The target is UPF0102 protein SAMN05444486_101672 from Lentibacter.

Target sequence: METKILPKKTTSARQRGATAYHAGLAAESIAQRHYEQAGYTLLVQRWRGKAGEIDLIFSKNDETVFVEVKRARDFSQAVERIGPAQMVRIATAAEEYAARLPKGLLSSMRIDVALVNGTGACHVVKNAFGA

Starting design, an antibody Fv numbered sequentially along each chain: VH: QVQLQQSGADLVRPGASVKLSCTASGFTDTIQYMHWVKQRPEQGLEWIGRIMLNVGLTKYAPKFQDKATLTADTSSNTAYLQLSSLTSEDTAVYYCGRISEEDSWGQGTTLTVSS VL: DIVMTQSQKLMSTSVGDRVSITCKASQIVKKYVAWYQQKPGQSPKPLIYLASKRATGVPDRFTGSGSGTDFTLTINNVQSDDLADYFCLQLGSTPYTFGAGTKLELK

This is the structural model for those sequences.
């Protein structure tokens, strides 16, 4: 639960959760536009599988790209902070989605992390789980 | 064109464990699976399981769930198949393979379990 | 587990013939079937993926067909180099399973 800058004075736990949810939607929209401007076609937003939710799924050139959107103040700290449990969740959900595609698990897949800061800048870490 | 190089033949005693390796050369930007397959003349080809490299996510055939452990070392692009509590039934050729549009298979590792 | 049945264990043929090797899945696997060729002392070589698409470098005399449960590998104009074992593999559901193989020999 990484949140945007929160209003400090009057936030209850419920109000803070609602604020973080809306900030996450804005970050996802920014990432979506970034990918679409790069020629990717959106397949689905916030796709829910049994293992969890994938923020954005795109296709381009017969490759399916699964995107986890993260808010980050400083891109220099990069995606290394995704923990093992979250990596497993995202990868499992990506497999679940890909199994339903025409090529099944022969589908070409990539998992990216899109970092979005408070100014709306978007930085993509391509193939974040492939080394 | 990814090439897969497997570790050499091994002769081991019943009850022991062994760790076979498979090193990939050539790189892609896509998610990479490494599959392991056992081959015996009378039993044919049997899929042991697969591992998603980098993440370590595994799936096993049920009959190998308690026999095999798949691991990977992303820094060396190497996948491992560990076989435990070896018996004569584990004597076989073991292949690693990438099953994709650009399939590739290692040369195979012969494992002999003999007292 | 999905059983892949190759009903012909051994097939004898002549150079120039057309041979069809069949594989039947015990459950629907859509088009998620691959075919492999294996010669003695060698690892399996990919021939067909997604039931009908040829792997890179495979001659067009090898064709694959089928969907659902019934799959066929057809070798047109059989050559002496085609003497091998042929296996199907289903990738529709884990555990992935191979057929028992069909050995192709020349008369």
């Amino acid at each position: 639960m990484e949140t945007k800058i929160l209003p400090k004075k009057t936030t209850s736990a419920r109000q803070r959760g609602a604020t973080a949810y809306h900030a996450g939607l804005a970050a996802e929209s920014i990432a979506q536009r970034h990918y679409e401007q790069a020629g990717y076609t959106l397949l689905v937003q916030r796709w829910r599988g049994k293992a969890g939710e994938i923020d954005l799924i795109f296709s381009k050139n017969d490759e399916t790209v699964f995107v986890e959107v993260k808010r980050a103040r400083d891109f220099s700290q990069a995606v290394e902070r995704i923990g093992p449990a979250q990596m497993v969740r995202i990868a499992t959900a990506a497999e679940e989605y890909a199994a339903r595609l025409p090529k099944g698990l022969l589908s070409s897949m990539r998992i990216d992390v899109a970092l979005v800061n408070g100014t709306g800048a978007c930085h993509v870490v391509k193939n974040a789980f492939g080394a | 064109q990814v090439q897969l190089q497997q570790s050499g033949a091994d002769l081991v005693r019943p009850g022991a464990s062994v760790k076979l390796s498979c090193t990939a050369s050539g790189f892609t930007d896509t998610i990479q699976y490494m599959h392991w397959v056992k081959q015996r003349p009378e039993q044919g080809l049997e899929w042991i399981g697969r591992i998603m490299l980098n993440v370590g996510l595994t799936k096993y055939a049920p009959k190998f769930q308690d026999k095999a452990t798949l691991t990977a070392d992303t820094s060396s692009n190497t996948a491992y198949l560990q076989l435990s509590s070896l018996t004569s039934e584990d004597t076989a050729v073991y292949y690693c393979g990438r099953i994709s549009e650009e399939d590739s298979w290692g040369q195979g590792t012969t494992l002999t379990v003999s007292s | 587990d999905i059983v892949m049945t190759q009903s012909q264990k051994l097939m004898s043929t002549s150079v120039g013939d057309r041979v069809s090797i069949t594989c039947k899945a015990s459950q629907i696997v859509k088009k998620y079937v691959a075919w492999y060729q294996q010669k003695p002392g060698q690892s399996p070589k990919p021939l067909i993926y997604l039931a009908s698409k040829r792997a890179t470098g495979v001659p067009d005399r090898f064709t694959g067909s089928g969907s659902g449960t019934d799959f066929t590998l057809t070798i047109n104009n059989v050559q002496s180099d085609d003497l091998a074992d042929y296996f199907c593999l289903q990738l529709g559901s884990t555990p992935y399973t191979f057929g028992a193989g069909t050995k192709l020999e020349l008369k």

Every structure and every binding outcome described here is computed, not measured, so whether any of these designs really binds is unknown.

## Variant 1: VH valine in place of Thr30, VL valine in place of Tyr96

This double replacement, made on the starting design as the reference, comes out far behind in the prediction, and the reference stays. In the reference, VH Thr30 in CDR-H1 lies lightly against target Glu63, Ser108, Met109 and Asn127; valine settles on Met109 alone. VL Tyr96 in CDR-L3 grazes target Leu105, a contact valine does not keep. VH Leu57 also loses its packing against Ala91. The losses fit the result, perhaps because valine is smaller than tyrosine and less polar than threonine, but the two changes cannot be separated.

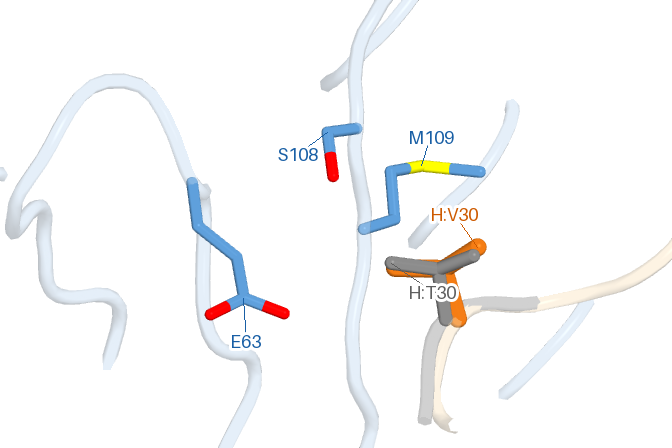
VH valine in place of Thr30, with the old side chain in gray, the new one in orange and target residues Glu63, Ser108 and Met109 in blue. Each close-up shows one of several predicted models, with close polar atoms joined by dashes; the text follows the consensus of the predictions, so the two can differ.

## Variant 2: VH aspartate in place of Gln32

Predicted affinity increases with this single replacement, and the variant becomes the new reference. The contacts do not explain why. Position 32 in CDR-H1 has no lasting contact with the target as glutamine or as aspartate, and the one recorded change nearby is a loss: VH Asn54 no longer packs against target Gly130.

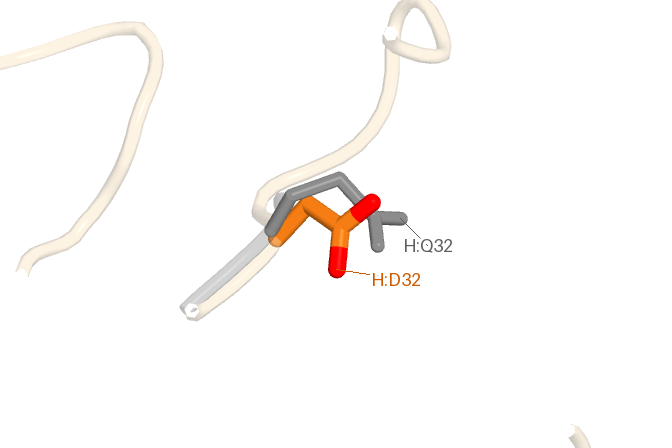
VH aspartate in place of Gln32, where no target residue is close enough to be drawn.

## Variant 3: VL arginine in place of Lys30

Here the replacement is predicted to destabilize the complex, and the reference is kept. VL Lys30 in CDR-L1 makes no steady contact with the target, while arginine lightly touches Ala99 and Leu101. VL Leu91 even gains packing against Leu106. Nothing in these contacts accounts for the poorer prediction; both chains carry the same positive charge, so charge offers no answer either.

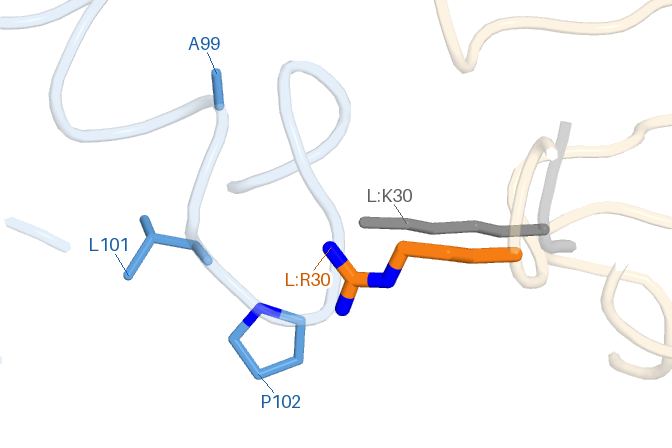
VL arginine in place of Lys30, near target residues Ala99, Leu101 and Pro102.

## Variant 4: VL leucine in place of Tyr32, VL tryptophan in place of Tyr96

The pair is computed to be strongly unfavorable and is not carried forward. In the reference, the side chain of VL Tyr32 in CDR-L1 hydrogen-bonds to the backbone of target Leu101 and Pro102 and packs against Pro102, Lys103 and Gly104. Leucine, which has no polar group to offer, keeps only the packing against Lys103. Tryptophan at position 96 loses tyrosine's light touch on Leu105. New packing by VH Asn54 on Gly130 and VL Leu91 on Leu106 does not make up the difference, and which replacement costs more is unresolved.

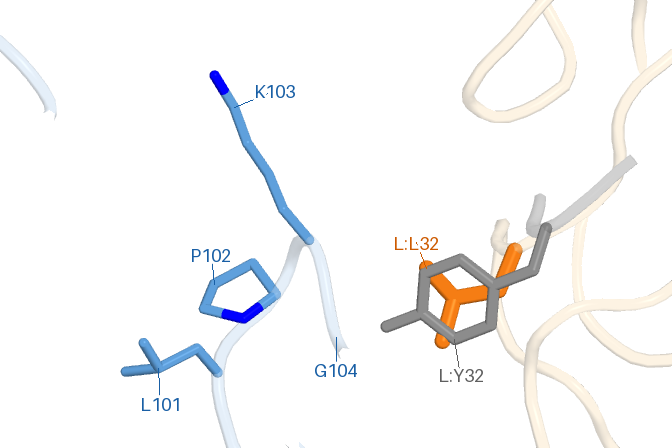
VL leucine in place of Tyr32, beside target residues Leu101, Pro102, Lys103 and Gly104.

## Variant 5: VH glycine in place of Asn54, VL leucine in place of Tyr32

This combination is expected to be a stronger binder than the reference, and it takes over that role. VL Leu32 again gives up tyrosine's hydrogen bonds and keeps packing against Lys103. In CDR-H2, Asn54 lightly touches target Met87, Asn127 and Phe129, whereas Gly54 lies near Phe129, Gly130 and Ala131. VH Thr74 now packs against Ala131, and VL Leu91 against Leu106. Glycine's small size may give the loop more room beside Gly130 and Ala131, but the credit belongs to the pair as tested.

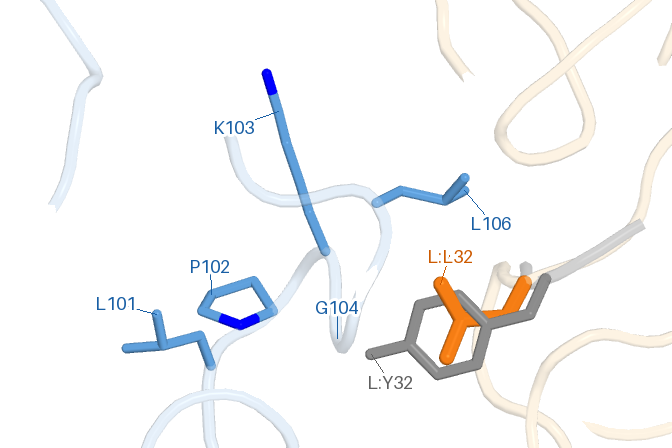
VL leucine in place of Tyr32, with target residues Leu101, Pro102, Lys103, Gly104 and Leu106.

## Variant 6: VH asparagine in place of Thr30, VH phenylalanine in place of Ile99

Predicted affinity is essentially unchanged, so the reference stands. Asn30 trades threonine's light contacts with Glu63, Ser108, Met109 and Asn127 for a hydrogen bond to Ser108. In CDR-H3, Phe99 grazes target Leu106 just as Ile99 does. A likely reading is that a polar side chain at position 30 gains little by exchanging contacts with water for one new hydrogen bond.

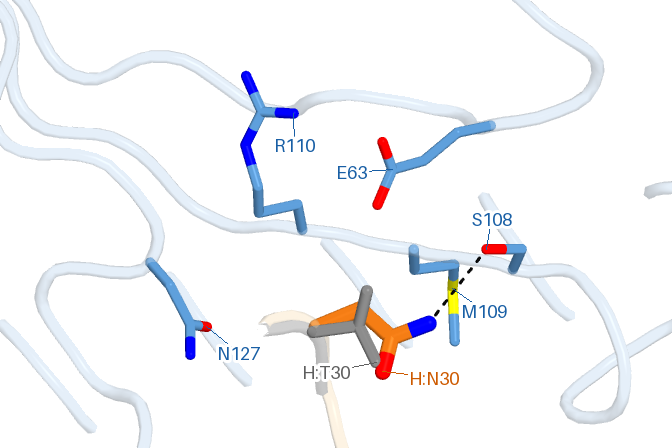
VH asparagine in place of Thr30, near target residues Glu63, Ser108, Met109, Arg110 and Asn127.

## Variant 7: VL glutamine in place of Arg54

The prediction barely moves, and the reference is retained. VL position 54 in CDR-L2 has no steady contact with the target before or after the replacement. Removing a positive charge here seems to matter little, presumably because nothing on the target is close enough to feel it.

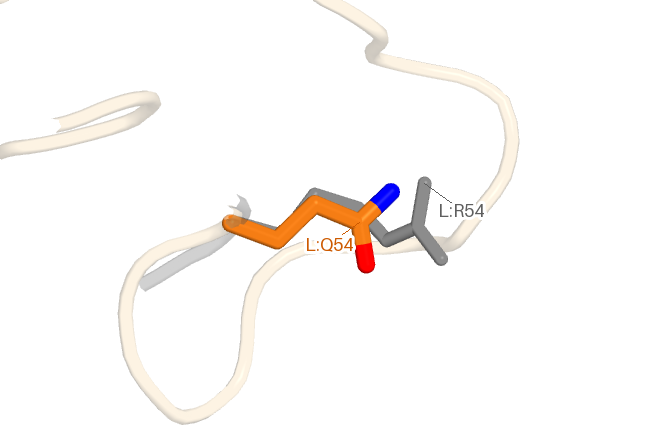
VL glutamine in place of Arg54, where no target residue is close enough to be drawn.

## Variant 8: VH histidine in place of Arg50, VH phenylalanine in place of Leu57

The variant is expected to be a much weaker binder, and the reference holds. Both positions are in CDR-H2. Arg50 forms a salt bridge with target Glu95; His50 keeps only a hydrogen bond to it. Leu57 packs against Ala91, Thr92 and Glu95, and Phe57 loses Ala91. The binder also shifts on the target, and VH Ile31 no longer packs against Arg110. Histidine, mostly uncharged at neutral pH, probably answers Glu95 less well than arginine, though the bulkier Phe57 may contribute too.

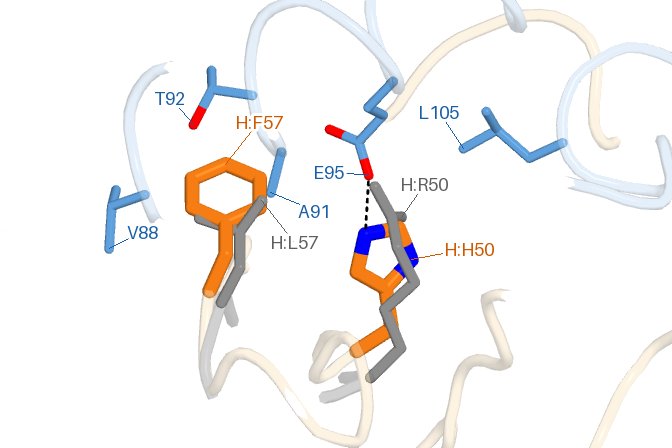
VH phenylalanine in place of Leu57 and histidine in place of Arg50, with target residues Val88, Ala91, Thr92, Glu95 and Leu105.

## Variant 9: VH proline in place of Val55, VL phenylalanine in place of Leu32

Together these replacements are computed to be unfavorable, and neither is kept. VH Val55 packs against target Val88, Ala91 and Phe129; Pro55 exchanges Val88 for Met87. VL Phe32 keeps Lys103 and adds Pro102 and Gly104. Elsewhere, VH Leu57 loses packing against Glu95 and VL Leu91 loses it against Leu106. The larger phenylalanine gains contacts of its own, so the cost may lie in those neighboring losses.

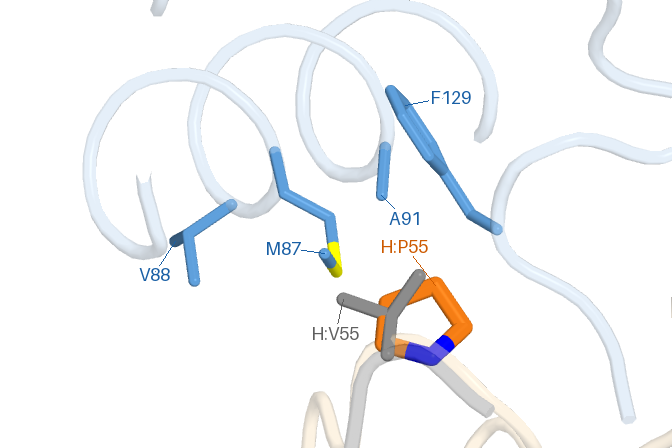
VH proline in place of Val55, beside target residues Met87, Val88, Ala91 and Phe129.

## Variant 10: VL arginine in place of Lys30, VL aspartate in place of Thr94

This pair comes out ahead in the prediction and becomes the reference. VL Lys30 only grazes target Ala99 and Leu101, while the Arg30 side chain hydrogen-bonds to the backbone of both. Position 94 in CDR-L3 touches nothing on the target before or after. VH Glu101 gains packing against Lys103, and VL Leu32 against Gly104. Arginine's greater capacity for hydrogen bonding is a plausible contributor. The same replacement fares worse in variant 3, where position 32 is still tyrosine and these hydrogen bonds do not appear, so its value seems to depend on its surroundings.

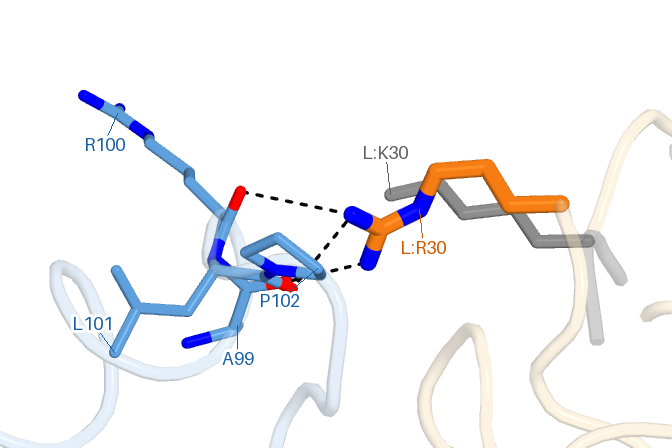
VL arginine in place of Lys30, near target residues Ala99, Arg100, Leu101 and Pro102.

## Variant 11: VH leucine in place of Ile31, VL phenylalanine in place of Leu32

Predicted affinity decreases sharply, and the reference is unchanged. VH Leu31 keeps the backbone hydrogen bonding with target Met109 and the packing against Met109 and Ile111, but loses Arg110. VL Phe32 adds Pro102 to Lys103 and Gly104. Around them, VL Arg30 loses its hydrogen bond to Leu101, VH Leu57 loses Thr92, and VH Glu101 comes near the like-charged Asp62, while VH Tyr33 gains packing against Met109. That repulsion may add to the cost, which cannot be assigned to one replacement.

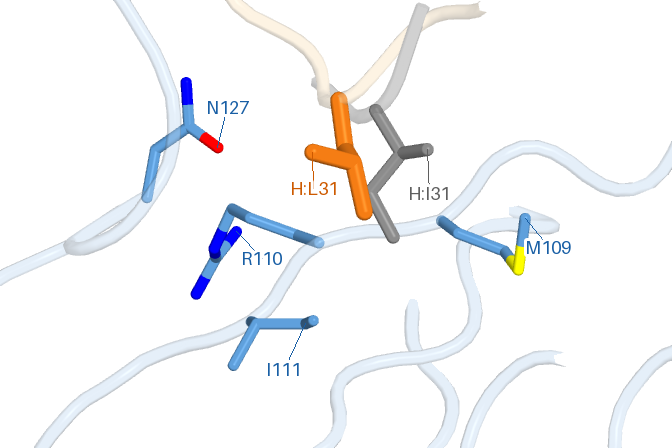
VH leucine in place of Ile31, with target residues Met109, Arg110, Ile111 and Asn127.

## Variant 12: VH alanine in place of Arg50, VH serine in place of Gly54

The complex is predicted to be strongly destabilized, and the reference remains. Arg50 makes the salt bridge with target Glu95, and Gly54 sits lightly by Phe129, Gly130 and Ala131. For the variant, the model gives no reliable placement at either position, so new contacts cannot be read. Alanine has no charge to pair with Glu95, which is a likely part of the loss; the share due to serine is unknown.

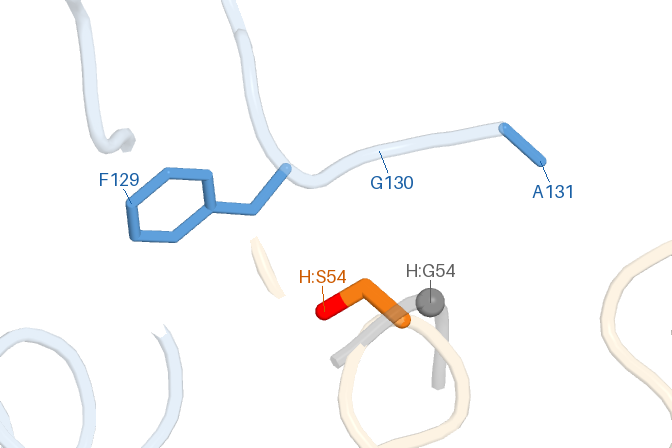
VH serine in place of Gly54, beside target residues Phe129, Gly130 and Ala131.

## Variant 13: VL histidine in place of Arg30

This single replacement is expected to give a much weaker binder, and it is dropped. The hydrogen bonds from Arg30 to the backbone of target Ala99 and Leu101 disappear. The binder shifts, His30 packs against Val44 instead, and VH Leu57 loses Thr92 and Glu95. Histidine is shorter than arginine and probably cannot hold the same anchor.

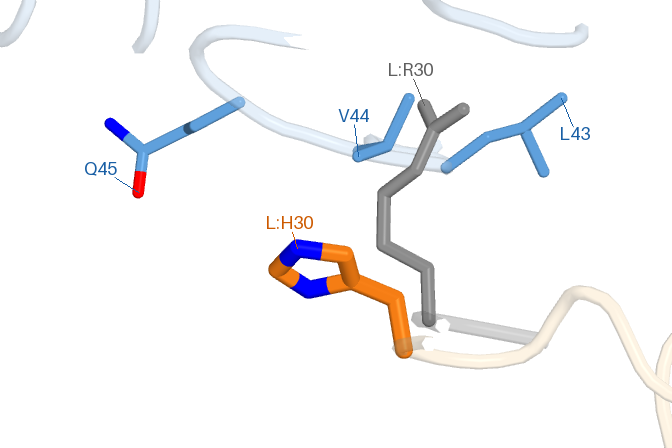
VL histidine in place of Arg30, with the old binder laid onto the new pose and target residues Leu43, Val44 and Gln45 drawn.

## Variant 14: VH valine in place of Ile31, VH arginine in place of Glu101

The variant falls behind in the prediction, leaving the reference in place. Val31 keeps every listed contact of Ile31: backbone hydrogen bonding with target Met109, and packing against Met109, Arg110 and Ile111. In CDR-H3 the change is larger. Glu101 packs against Lys103 and forms a salt bridge with it, while Arg101 pairs with Asp62 and sits close to the like-charged Lys103. That repulsion is the likelier source of the loss, although position 31 was changed as well.

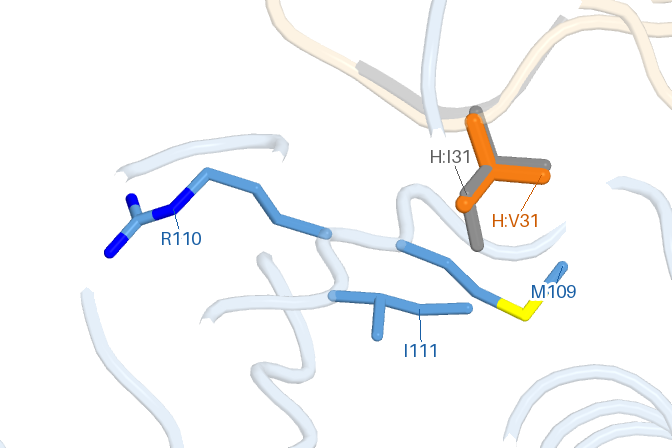
VH valine in place of Ile31, near target residues Met109, Arg110 and Ile111.

## Variant 15: VH phenylalanine in place of Thr28, VH histidine in place of Leu57

These replacements are computed to be highly unfavorable together, and the reference is kept. Thr28 in CDR-H1 only grazes target Asn127, while Leu57 packs against Ala91, Thr92 and Glu95. The variant's own placement is too uncertain to read contacts from. Polar histidine is probably a poor substitute for leucine against Ala91, but the effect of Phe28 is not isolated.

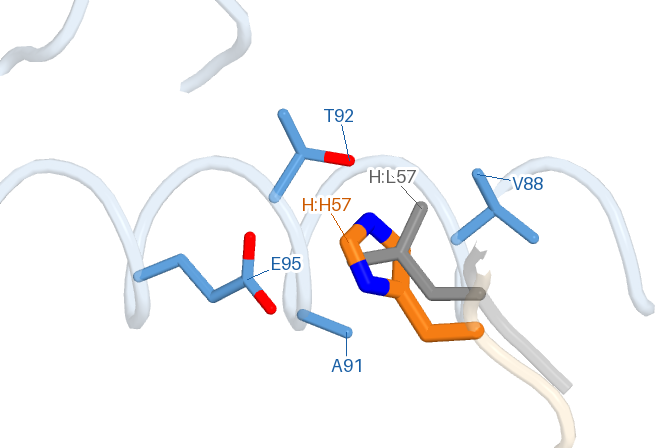
VH histidine in place of Leu57, laid onto the earlier design's pose with target residues Val88, Ala91, Thr92 and Glu95.

## Variant 16: VH leucine in place of Asp29, VL lysine in place of Arg30

The pair is predicted to weaken binding, and the reference is not replaced. VH Asp29 lightly touches target Arg110 and Asn127; Leu29 makes a backbone hydrogen bond to Asn127. VL Lys30 merely brushes Ala99, Arg100 and Leu101, without arginine's hydrogen bonds, and VH Glu101 loses its packing against Lys103. Losing the arginine anchor fits the result, though the loss of Asp29's negative charge near Arg110 could also matter.

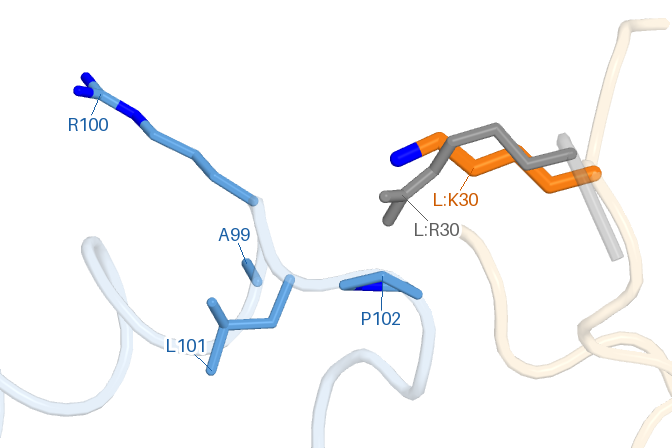
VL lysine in place of Arg30, with target residues Ala99, Arg100, Leu101 and Pro102.

## The final design

The best design overall is variant 10, expected to be a far stronger binder than the starting design. It carries VH Asp32 and Gly54, and VL Arg30, Leu32 and Asp94.

Final design: VH: QVQLQQSGADLVRPGASVKLSCTASGFTDTIDYMHWVKQRPEQGLEWIGRIMLGVGLTKYAPKFQDKATLTADTSSNTAYLQLSSLTSEDTAVYYCGRISEEDSWGQGTTLTVSS VL: DIVMTQSQKLMSTSVGDRVSITCKASQIVRKLVAWYQQKPGQSPKPLIYLASKRATGVPDRFTGSGSGTDFTLTINNVQSDDLADYFCLQLGSDPYTFGAGTKLELK

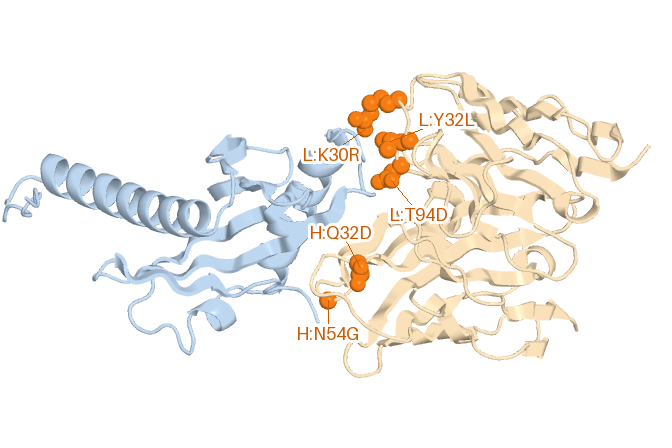
The whole final complex, with the target in pale blue, the binder in pale orange and the side chains that differ from the start as orange spheres.

## What this target wants from a binder

The predictions favor a positive charge facing target Glu95. VH Arg50 supplies it, and both variants that replace it fall far behind, though each carries a second change. Around it, VH Met52, Val55 and Leu57 offer compact hydrophobic side chains to Ala91 and its neighbors; phenylalanine or histidine at 57 and proline at 55 appear only in losing pairs. VH Ile31 lies along Met109 to Ile111, where leucine and valine also appear only in losing pairs. VH Tyr33, which hydrogen-bonds to Glu95, is never varied, so its importance is inferred from contacts alone.

Near Lys103, a negative side chain such as VH Glu101 is favored, and a positive one is best avoided. VL position 30 suits arginine once VL position 32 is leucine: histidine alone is strongly unfavorable there, and lysine loses the hydrogen bonds. At VL 32, leucine does well beside VH Gly54, while phenylalanine trails in both pairs that contain it. VL Leu50 and Leu91 give Leu106 a hydrophobic partner, but neither is tested. VL Tyr96 is best left alone, since both pairs that change it fare badly.

Small residues suit VH position 54, with the caveat that glycine was never tested by itself. Finally, contacts are not the whole story: VH Asp32 improves the prediction without touching the target at all.